Scientist: The surface this antibody Fv covers is mostly strands and loops, where hydrophobic side chains lie beside acidic ones. It belongs to a DNA-binding protein from Bacillus.

The target sequence is: MMKVLLREDIANRWAVSVERIQELVARDPIFPKPYMILLSEENLYLETDIIAYEMLHVELTRVYIRGRNLRSFL

The starting design is: VH: QVQLVQSGAEVKKPGASVKVSCKASGYTFTRSVINWMRQAPGQGLEWMGWIVFNAGKTKYADKFQGRVTFTLDTSISTAYMELSRLRSDDTAVYYCARSLLNEPYLDYWGQGTLVTVSS VL: DVVMTQSPLSLPVTLGQPASISCRSSQSLVNSYGDSSLHWYLQKPGQSPQLLIYKASNRASGVPDRFSGSGSGTDFTLKISRVEAEDVGVYYCMQGLHRPPTFGQGTKLEIK

Colleague: All structures and outcomes here are computed, not measured. Numbering runs sequentially along each chain, and I call the binder's residues heavy or light.

Scientist: The first candidate pairs heavy p.Leu106Trp with light p.Leu97Lys. The heavy leucine grazes target Leu39, and the light one rests against target Glu41. Does this improve or worsen binding?

Colleague: Neither; it is predicted to be neutral, so the starting design stays. The tryptophan packs against target Leu39, while the lysine gives up target Glu41 and only brushes Ser40. A gain and a loss may cancel.

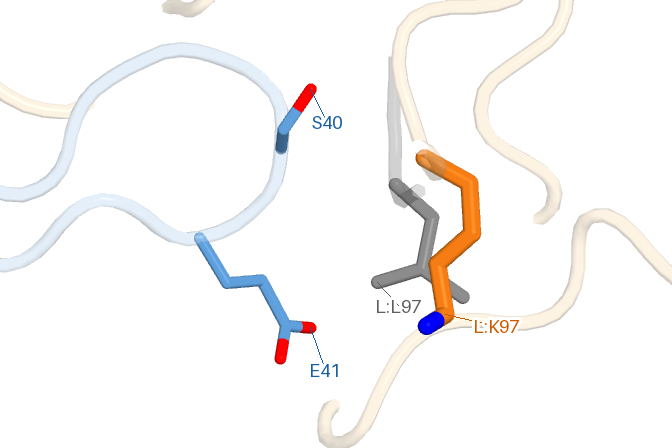
Light p.Leu97Lys near target Ser40 and Glu41, with the old side chain gray, the new one orange and target residues blue. Dashes in these pictures mark polar contacts in a single prediction; the discussion ignores those that don't recur across predictions.

Scientist: Light Arg99 forms a salt bridge with target Glu42. What does p.Arg99Gly do to affinity?

Colleague: It reduces predicted affinity. No reliable pose emerges, so contacts cannot say why, though glycine may make this CDR-L3 loop too flexible.

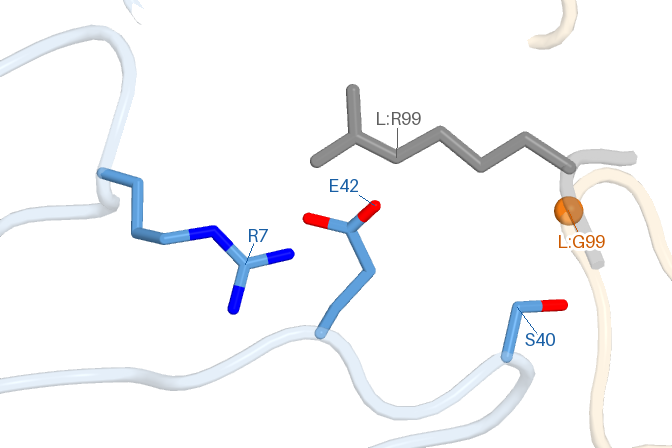
Light p.Arg99Gly near target Arg7, Ser40 and Glu42.

Scientist: Heavy Asn102 hydrogen-bonds to the backbone of target Ile37. Were the binder to carry p.Asn102Asp, how would it fare?

Colleague: Likely on par with the start, which stays. The similarly sized aspartate keeps a bond to that backbone.

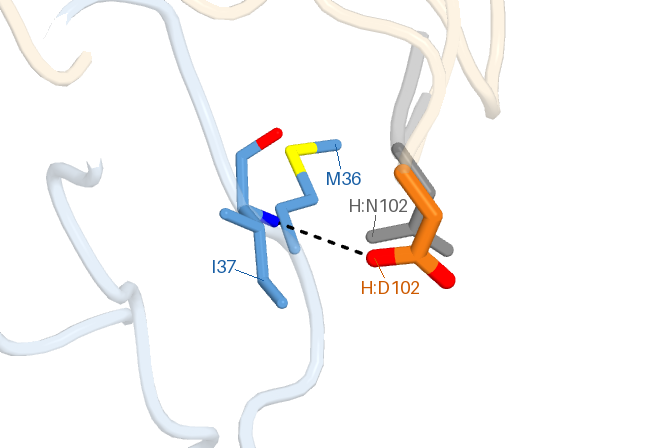
Heavy p.Asn102Asp near target Met36 and Ile37.

Scientist: Heavy Val52 sits against target Met36 and Leu44, and the backbone of light His98 bonds to target Ser40. Is heavy p.Val52Leu with light p.His98Tyr likely to be harmful?

Colleague: Yes, harm is predicted, and the pose becomes uncertain. Either larger side chain might crowd the interface, but their effects cannot be separated.

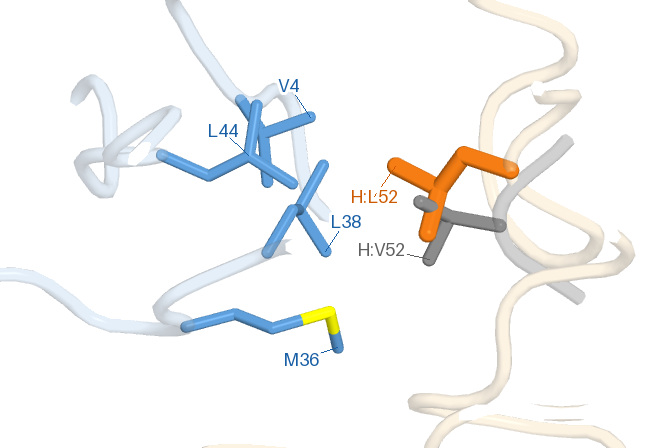
Heavy p.Val52Leu near target Val4, Met36, Leu38 and Leu44.

Scientist: Heavy Leu101, in CDR-H3, leans on target Met36. Does p.Leu101Glu make the binder less effective?

Colleague: No, it is predicted to be far more effective, and becomes the best design so far. Glutamate still touches target Met36, heavy Asn102 gains a backbone-to-backbone bond with target Ile37, and light Arg99 adds a salt bridge to target Glu8. The benefit may be indirect, through how the loops settle.

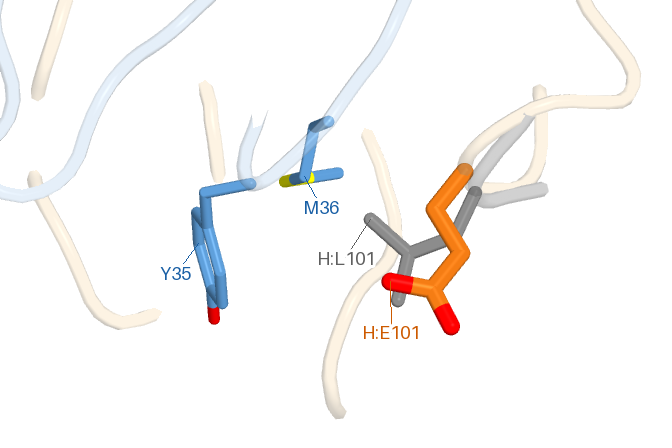
Heavy p.Leu101Glu near target Tyr35 and Met36.

Scientist: Heavy Val33, in CDR-H1, packs against target Leu38. Does adding p.Val33Ala improve or worsen binding?

Colleague: It improves predicted binding and is carried forward. Alanine only skims target Met36 and Leu38, but heavy Arg31 gains a backbone bond to target Tyr35 and contact with Met36, while heavy Val52 reaches target Leu38. A smaller residue may let its neighbors approach, although heavy Glu101 loses its packing and heavy Asn102 its new bond.

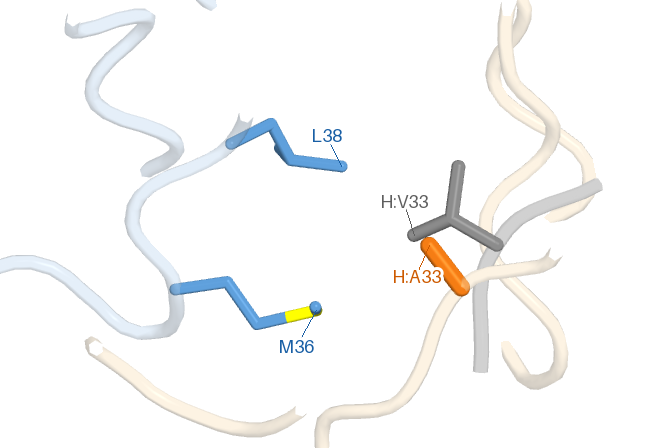
Heavy p.Val33Ala near target Met36 and Leu38.

Scientist: Heavy Asn54, in CDR-H2, pairs backbone to backbone with target Met2. What does p.Asn54Ile do to affinity?

Colleague: It sharply reduces computed affinity. Isoleucine touches target Met2, Val4 and Tyr35, but the backbone pairing goes, as does the bond from heavy Arg31's backbone to target Tyr35. Asparagine may allow a turn that the branched isoleucine resists.

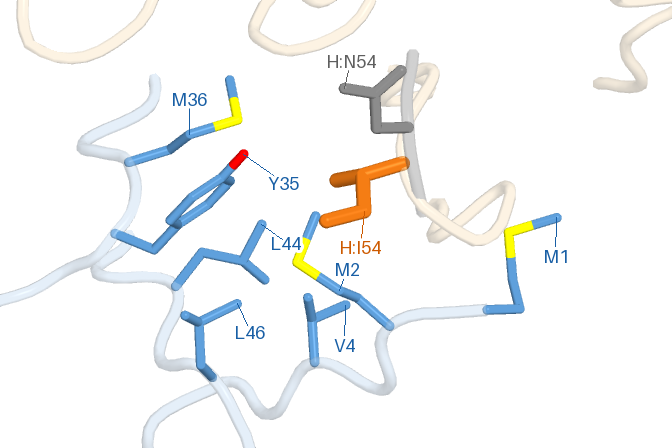
Heavy p.Asn54Ile near target Met2, Val4 and Tyr35.

Scientist: Heavy Gly56 just reaches target Met1. How would a binder carrying p.Gly56Met fare?

Colleague: It is expected to do worse than the best design so far. Methionine lies against target Met1, but heavy Arg31 again loses its backbone bond, suggesting that the added bulk shifts the fit.

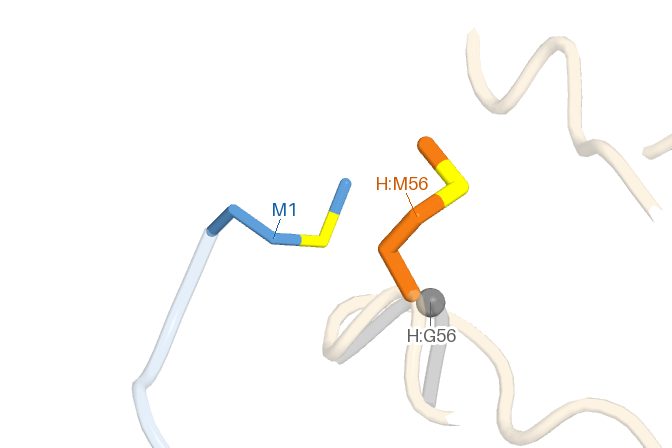
Heavy p.Gly56Met near target Met1.

Scientist: Heavy Thr30 lightly touches target Tyr35. Is p.Thr30Val likely to be harmful?

Colleague: Yes, the prediction is worse. Valine makes no lasting target contact, and the neighboring heavy Arg31 loses its backbone bond, which may account for the drop.

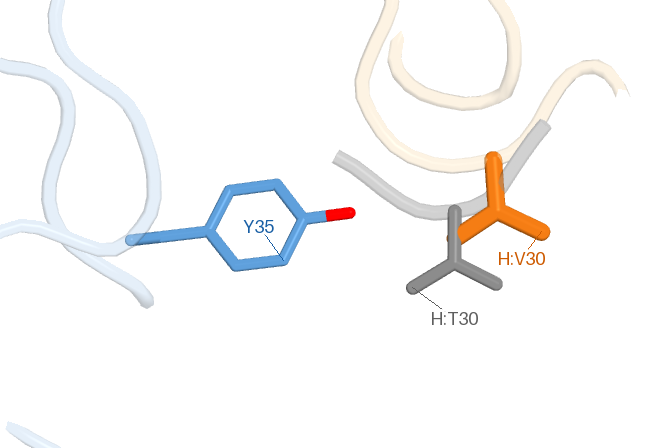
Heavy p.Thr30Val near target Tyr35.

Scientist: Heavy Ala33 has only glancing contact with target Met36 and Leu38. Does p.Ala33Trp make the binder less effective?

Colleague: Yes, far less effective in the prediction. Tryptophan packs against both, but heavy Arg31 and Asn54 lose their backbone bonds to the target. The large ring probably props the surfaces apart.

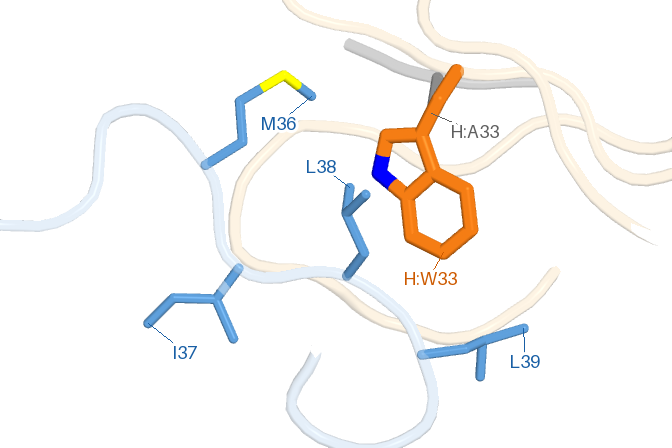
Heavy p.Ala33Trp near target Met36, Ile37, Leu38 and Leu39.

Scientist: Heavy Arg31 rests on target Tyr35 and Met36, and bonds to that tyrosine through both backbone and side chain. Does p.Arg31Asn improve or worsen binding?

Colleague: It worsens modelled binding. Asparagine still touches and hydrogen-bonds to target Tyr35, but the bonds involving backbone and the contact with target Met36 disappear. Its shorter reach may matter.

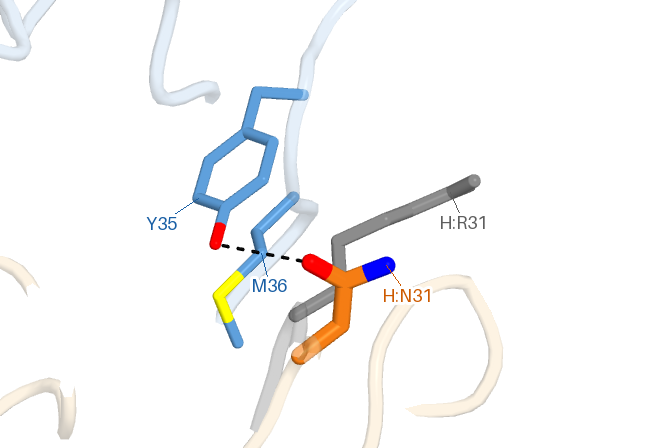
Heavy p.Arg31Asn near target Tyr35 and Met36.

Scientist: Heavy Asn102 touches target Ile37 and bonds to its backbone, while light Asn31 grazes target Glu41. What does heavy p.Asn102Gln with light p.Asn31Thr do to affinity?

Colleague: The pair reduces predicted affinity. Glutamine still touches target Ile37 but bonds to the backbone of target Tyr35, and heavy Arg31 loses its backbone bond. Threonine remains marginal. The redirected bond may be responsible, but neither mutation is isolated.

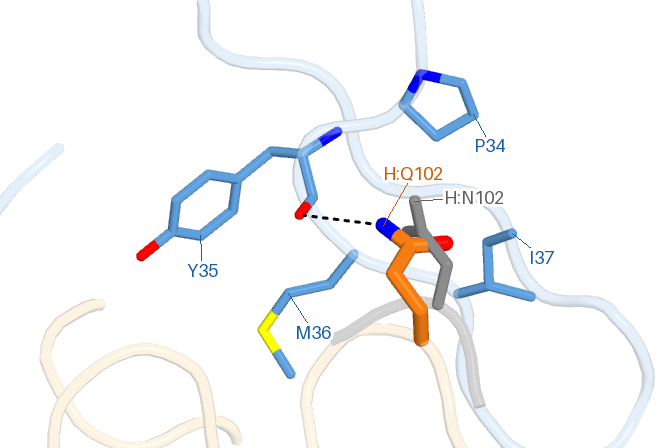
Heavy p.Asn102Gln near target Pro34, Tyr35, Met36 and Ile37.

Scientist: Heavy Leu100 has no stable target contact, and light Arg99 forms salt bridges with target Glu8 and Glu42. Were the binder to carry heavy p.Leu100Ile and light p.Arg99Phe, how would it fare?

Colleague: It is predicted to do better, and both are carried forward. Isoleucine brushes target Met36 and phenylalanine target Ser40. The arginine's bridges go, but heavy Trp50 gains packing and a hydrogen bond with target Leu39, and light Asn31 bonds to target Glu41. Better seating on that target loop may outweigh the losses, though neither mutation can take sole credit.

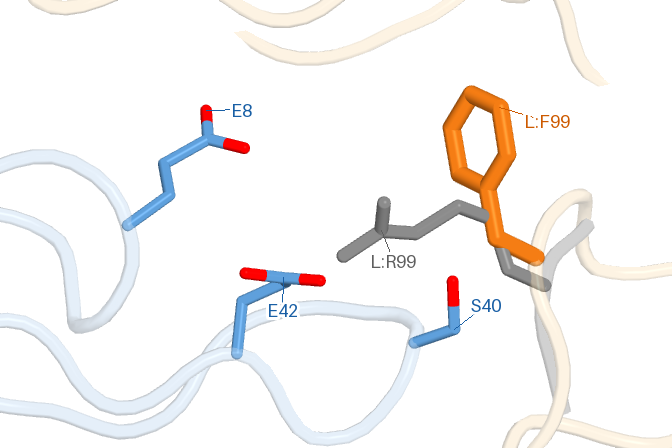
Light p.Arg99Phe near target Glu8, Ser40 and Glu42.

Scientist: In this design, heavy Arg31 holds target Tyr35 but no longer Met36. Is p.Arg31Asn likely to be harmful here?

Colleague: Yes, it is again predicted to hurt. Asparagine keeps the same kinds of contact with target Tyr35, but heavy Trp50 and light Asn31 lose their recent gains. Despite new bonds elsewhere, the shorter residue may alter how the whole binder sits.

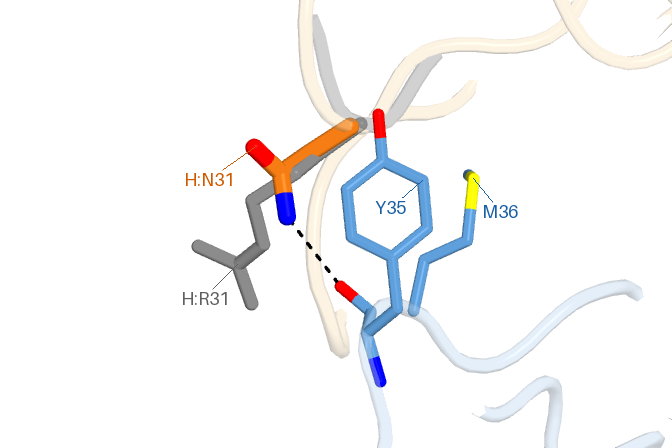
Heavy p.Arg31Asn near target Tyr35 and Met36.

Scientist: Heavy Glu101 now pairs backbone to backbone with target Ile37. Does reverting it, with p.Glu101Leu, make the binder less effective?

Colleague: No, it is predicted to be about equally effective, and glutamate stays. Leucine makes the same backbone bond. Glutamate's earlier advantage seems to depend on the surrounding sequence, in a way the contacts don't explain.

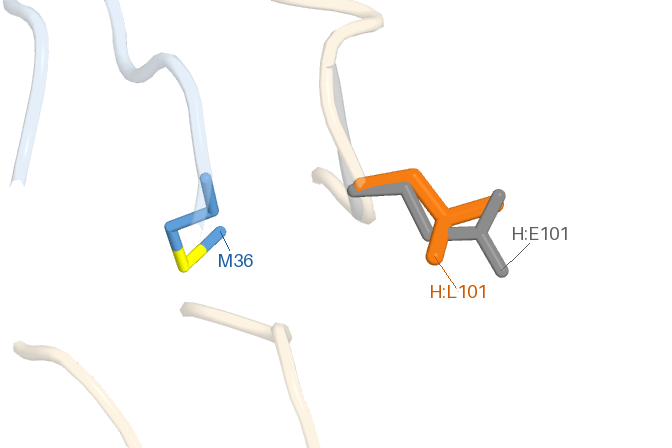
Heavy p.Glu101Leu near target Met36.

Scientist: Heavy Lys59 forms a salt bridge with target Glu42, and heavy Glu103 skims target Ile37. Do p.Lys59His and p.Glu103Ile together improve or worsen binding?

Colleague: They greatly worsen predicted binding. Histidine only grazes target Leu6 and Glu42, isoleucine adds little at target Ile37, and heavy Trp50 loses its hold on target Leu39 and Glu42. Losing the charge pair is a plausible cause, but either mutation could contribute.

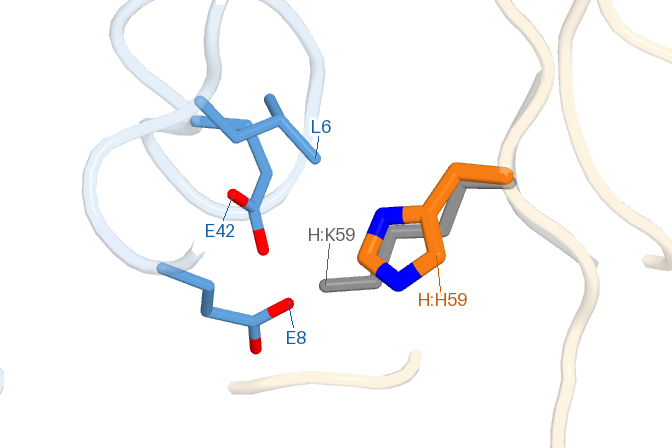
Heavy p.Lys59His near target Leu6, Glu8 and Glu42.

Scientist: Heavy Val52 now nestles against target Leu38 and Leu44. What does p.Val52Ser do to affinity?

Colleague: It reduces expected affinity severely, leaving no trustworthy pose. A small polar side chain probably suits this hydrophobic patch poorly.

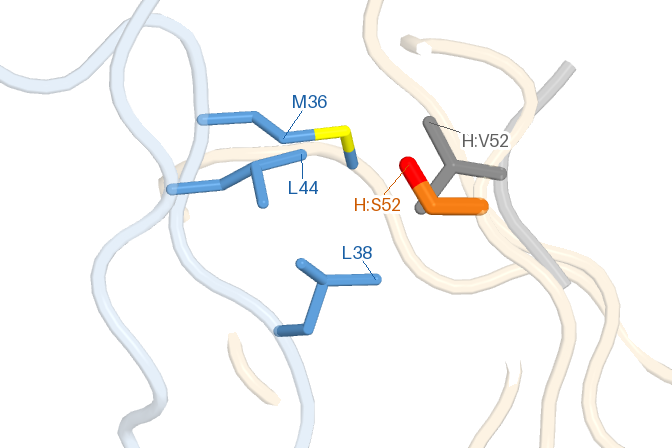
Heavy p.Val52Ser, laid onto the earlier design's pose, near target Met36, Leu38 and Leu44.

Scientist: Heavy Thr30 still brushes target Tyr35. How would a candidate with p.Thr30Ile fare?

Colleague: Likely on par with the best design so far, which stays. Isoleucine keeps the faint contact, and heavy Arg31 keeps its backbone bond. Losing threonine's hydroxyl therefore seems insufficient to explain the valine result.

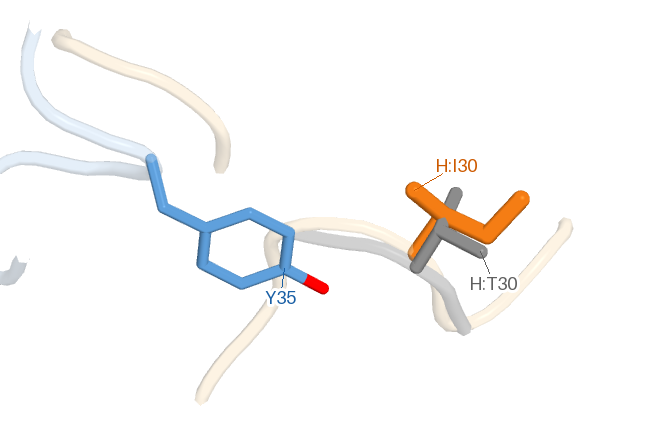
Heavy p.Thr30Ile near target Tyr35.

Scientist: Which design is best overall?

Colleague: The one with heavy p.Val33Ala, p.Leu100Ile and p.Leu101Glu plus light p.Arg99Phe. It is predicted to bind far better than the start, with a confidently modelled interface.

Its sequence is: VH: QVQLVQSGAEVKKPGASVKVSCKASGYTFTRSAINWMRQAPGQGLEWMGWIVFNAGKTKYADKFQGRVTFTLDTSISTAYMELSRLRSDDTAVYYCARSIENEPYLDYWGQGTLVTVSS VL: DVVMTQSPLSLPVTLGQPASISCRSSQSLVNSYGDSSLHWYLQKPGQSPQLLIYKASNRASGVPDRFSGSGSGTDFTLKISRVEAEDVGVYYCMQGLHFPPTFGQGTKLEIK

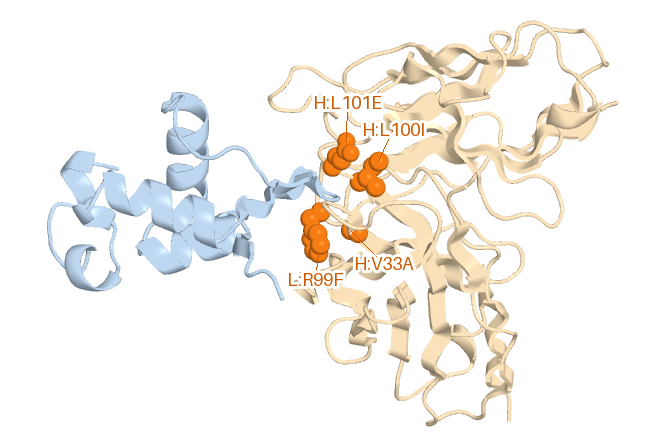
The final complex, with the target pale blue, the binder pale orange and side chains that differ from the start as orange spheres.

Scientist: So what does this target want from a binder?

Colleague: The predictions favor hydrophobic cover for target Leu38, Leu39 and Leu44, supplied by heavy Trp50, Val52, Pro104 and Leu106 and light Met94 and Pro101. Around it, they favor backbone hydrogen bonds from heavy Arg31, Asn54 and Glu101 to target Tyr35, Met2 and Ile37, respectively. Heavy Lys57 and Lys59 offer positive charge to target Asp9 and Glu42, while the polar light Asn31 and Ser37 bond to target Glu41.

On the heavy chain, they prefer small residues at 33 and 56, valine at 52, asparagine at 54 and the long arginine at 31, while 101 accepts glutamate or leucine in the final setting. Light 99 can be phenylalanine, at least alongside heavy Ile100. The predictions disfavor glycine at light 99, serine at heavy 52, and bulk that adds packing at the cost of backbone hydrogen bonds.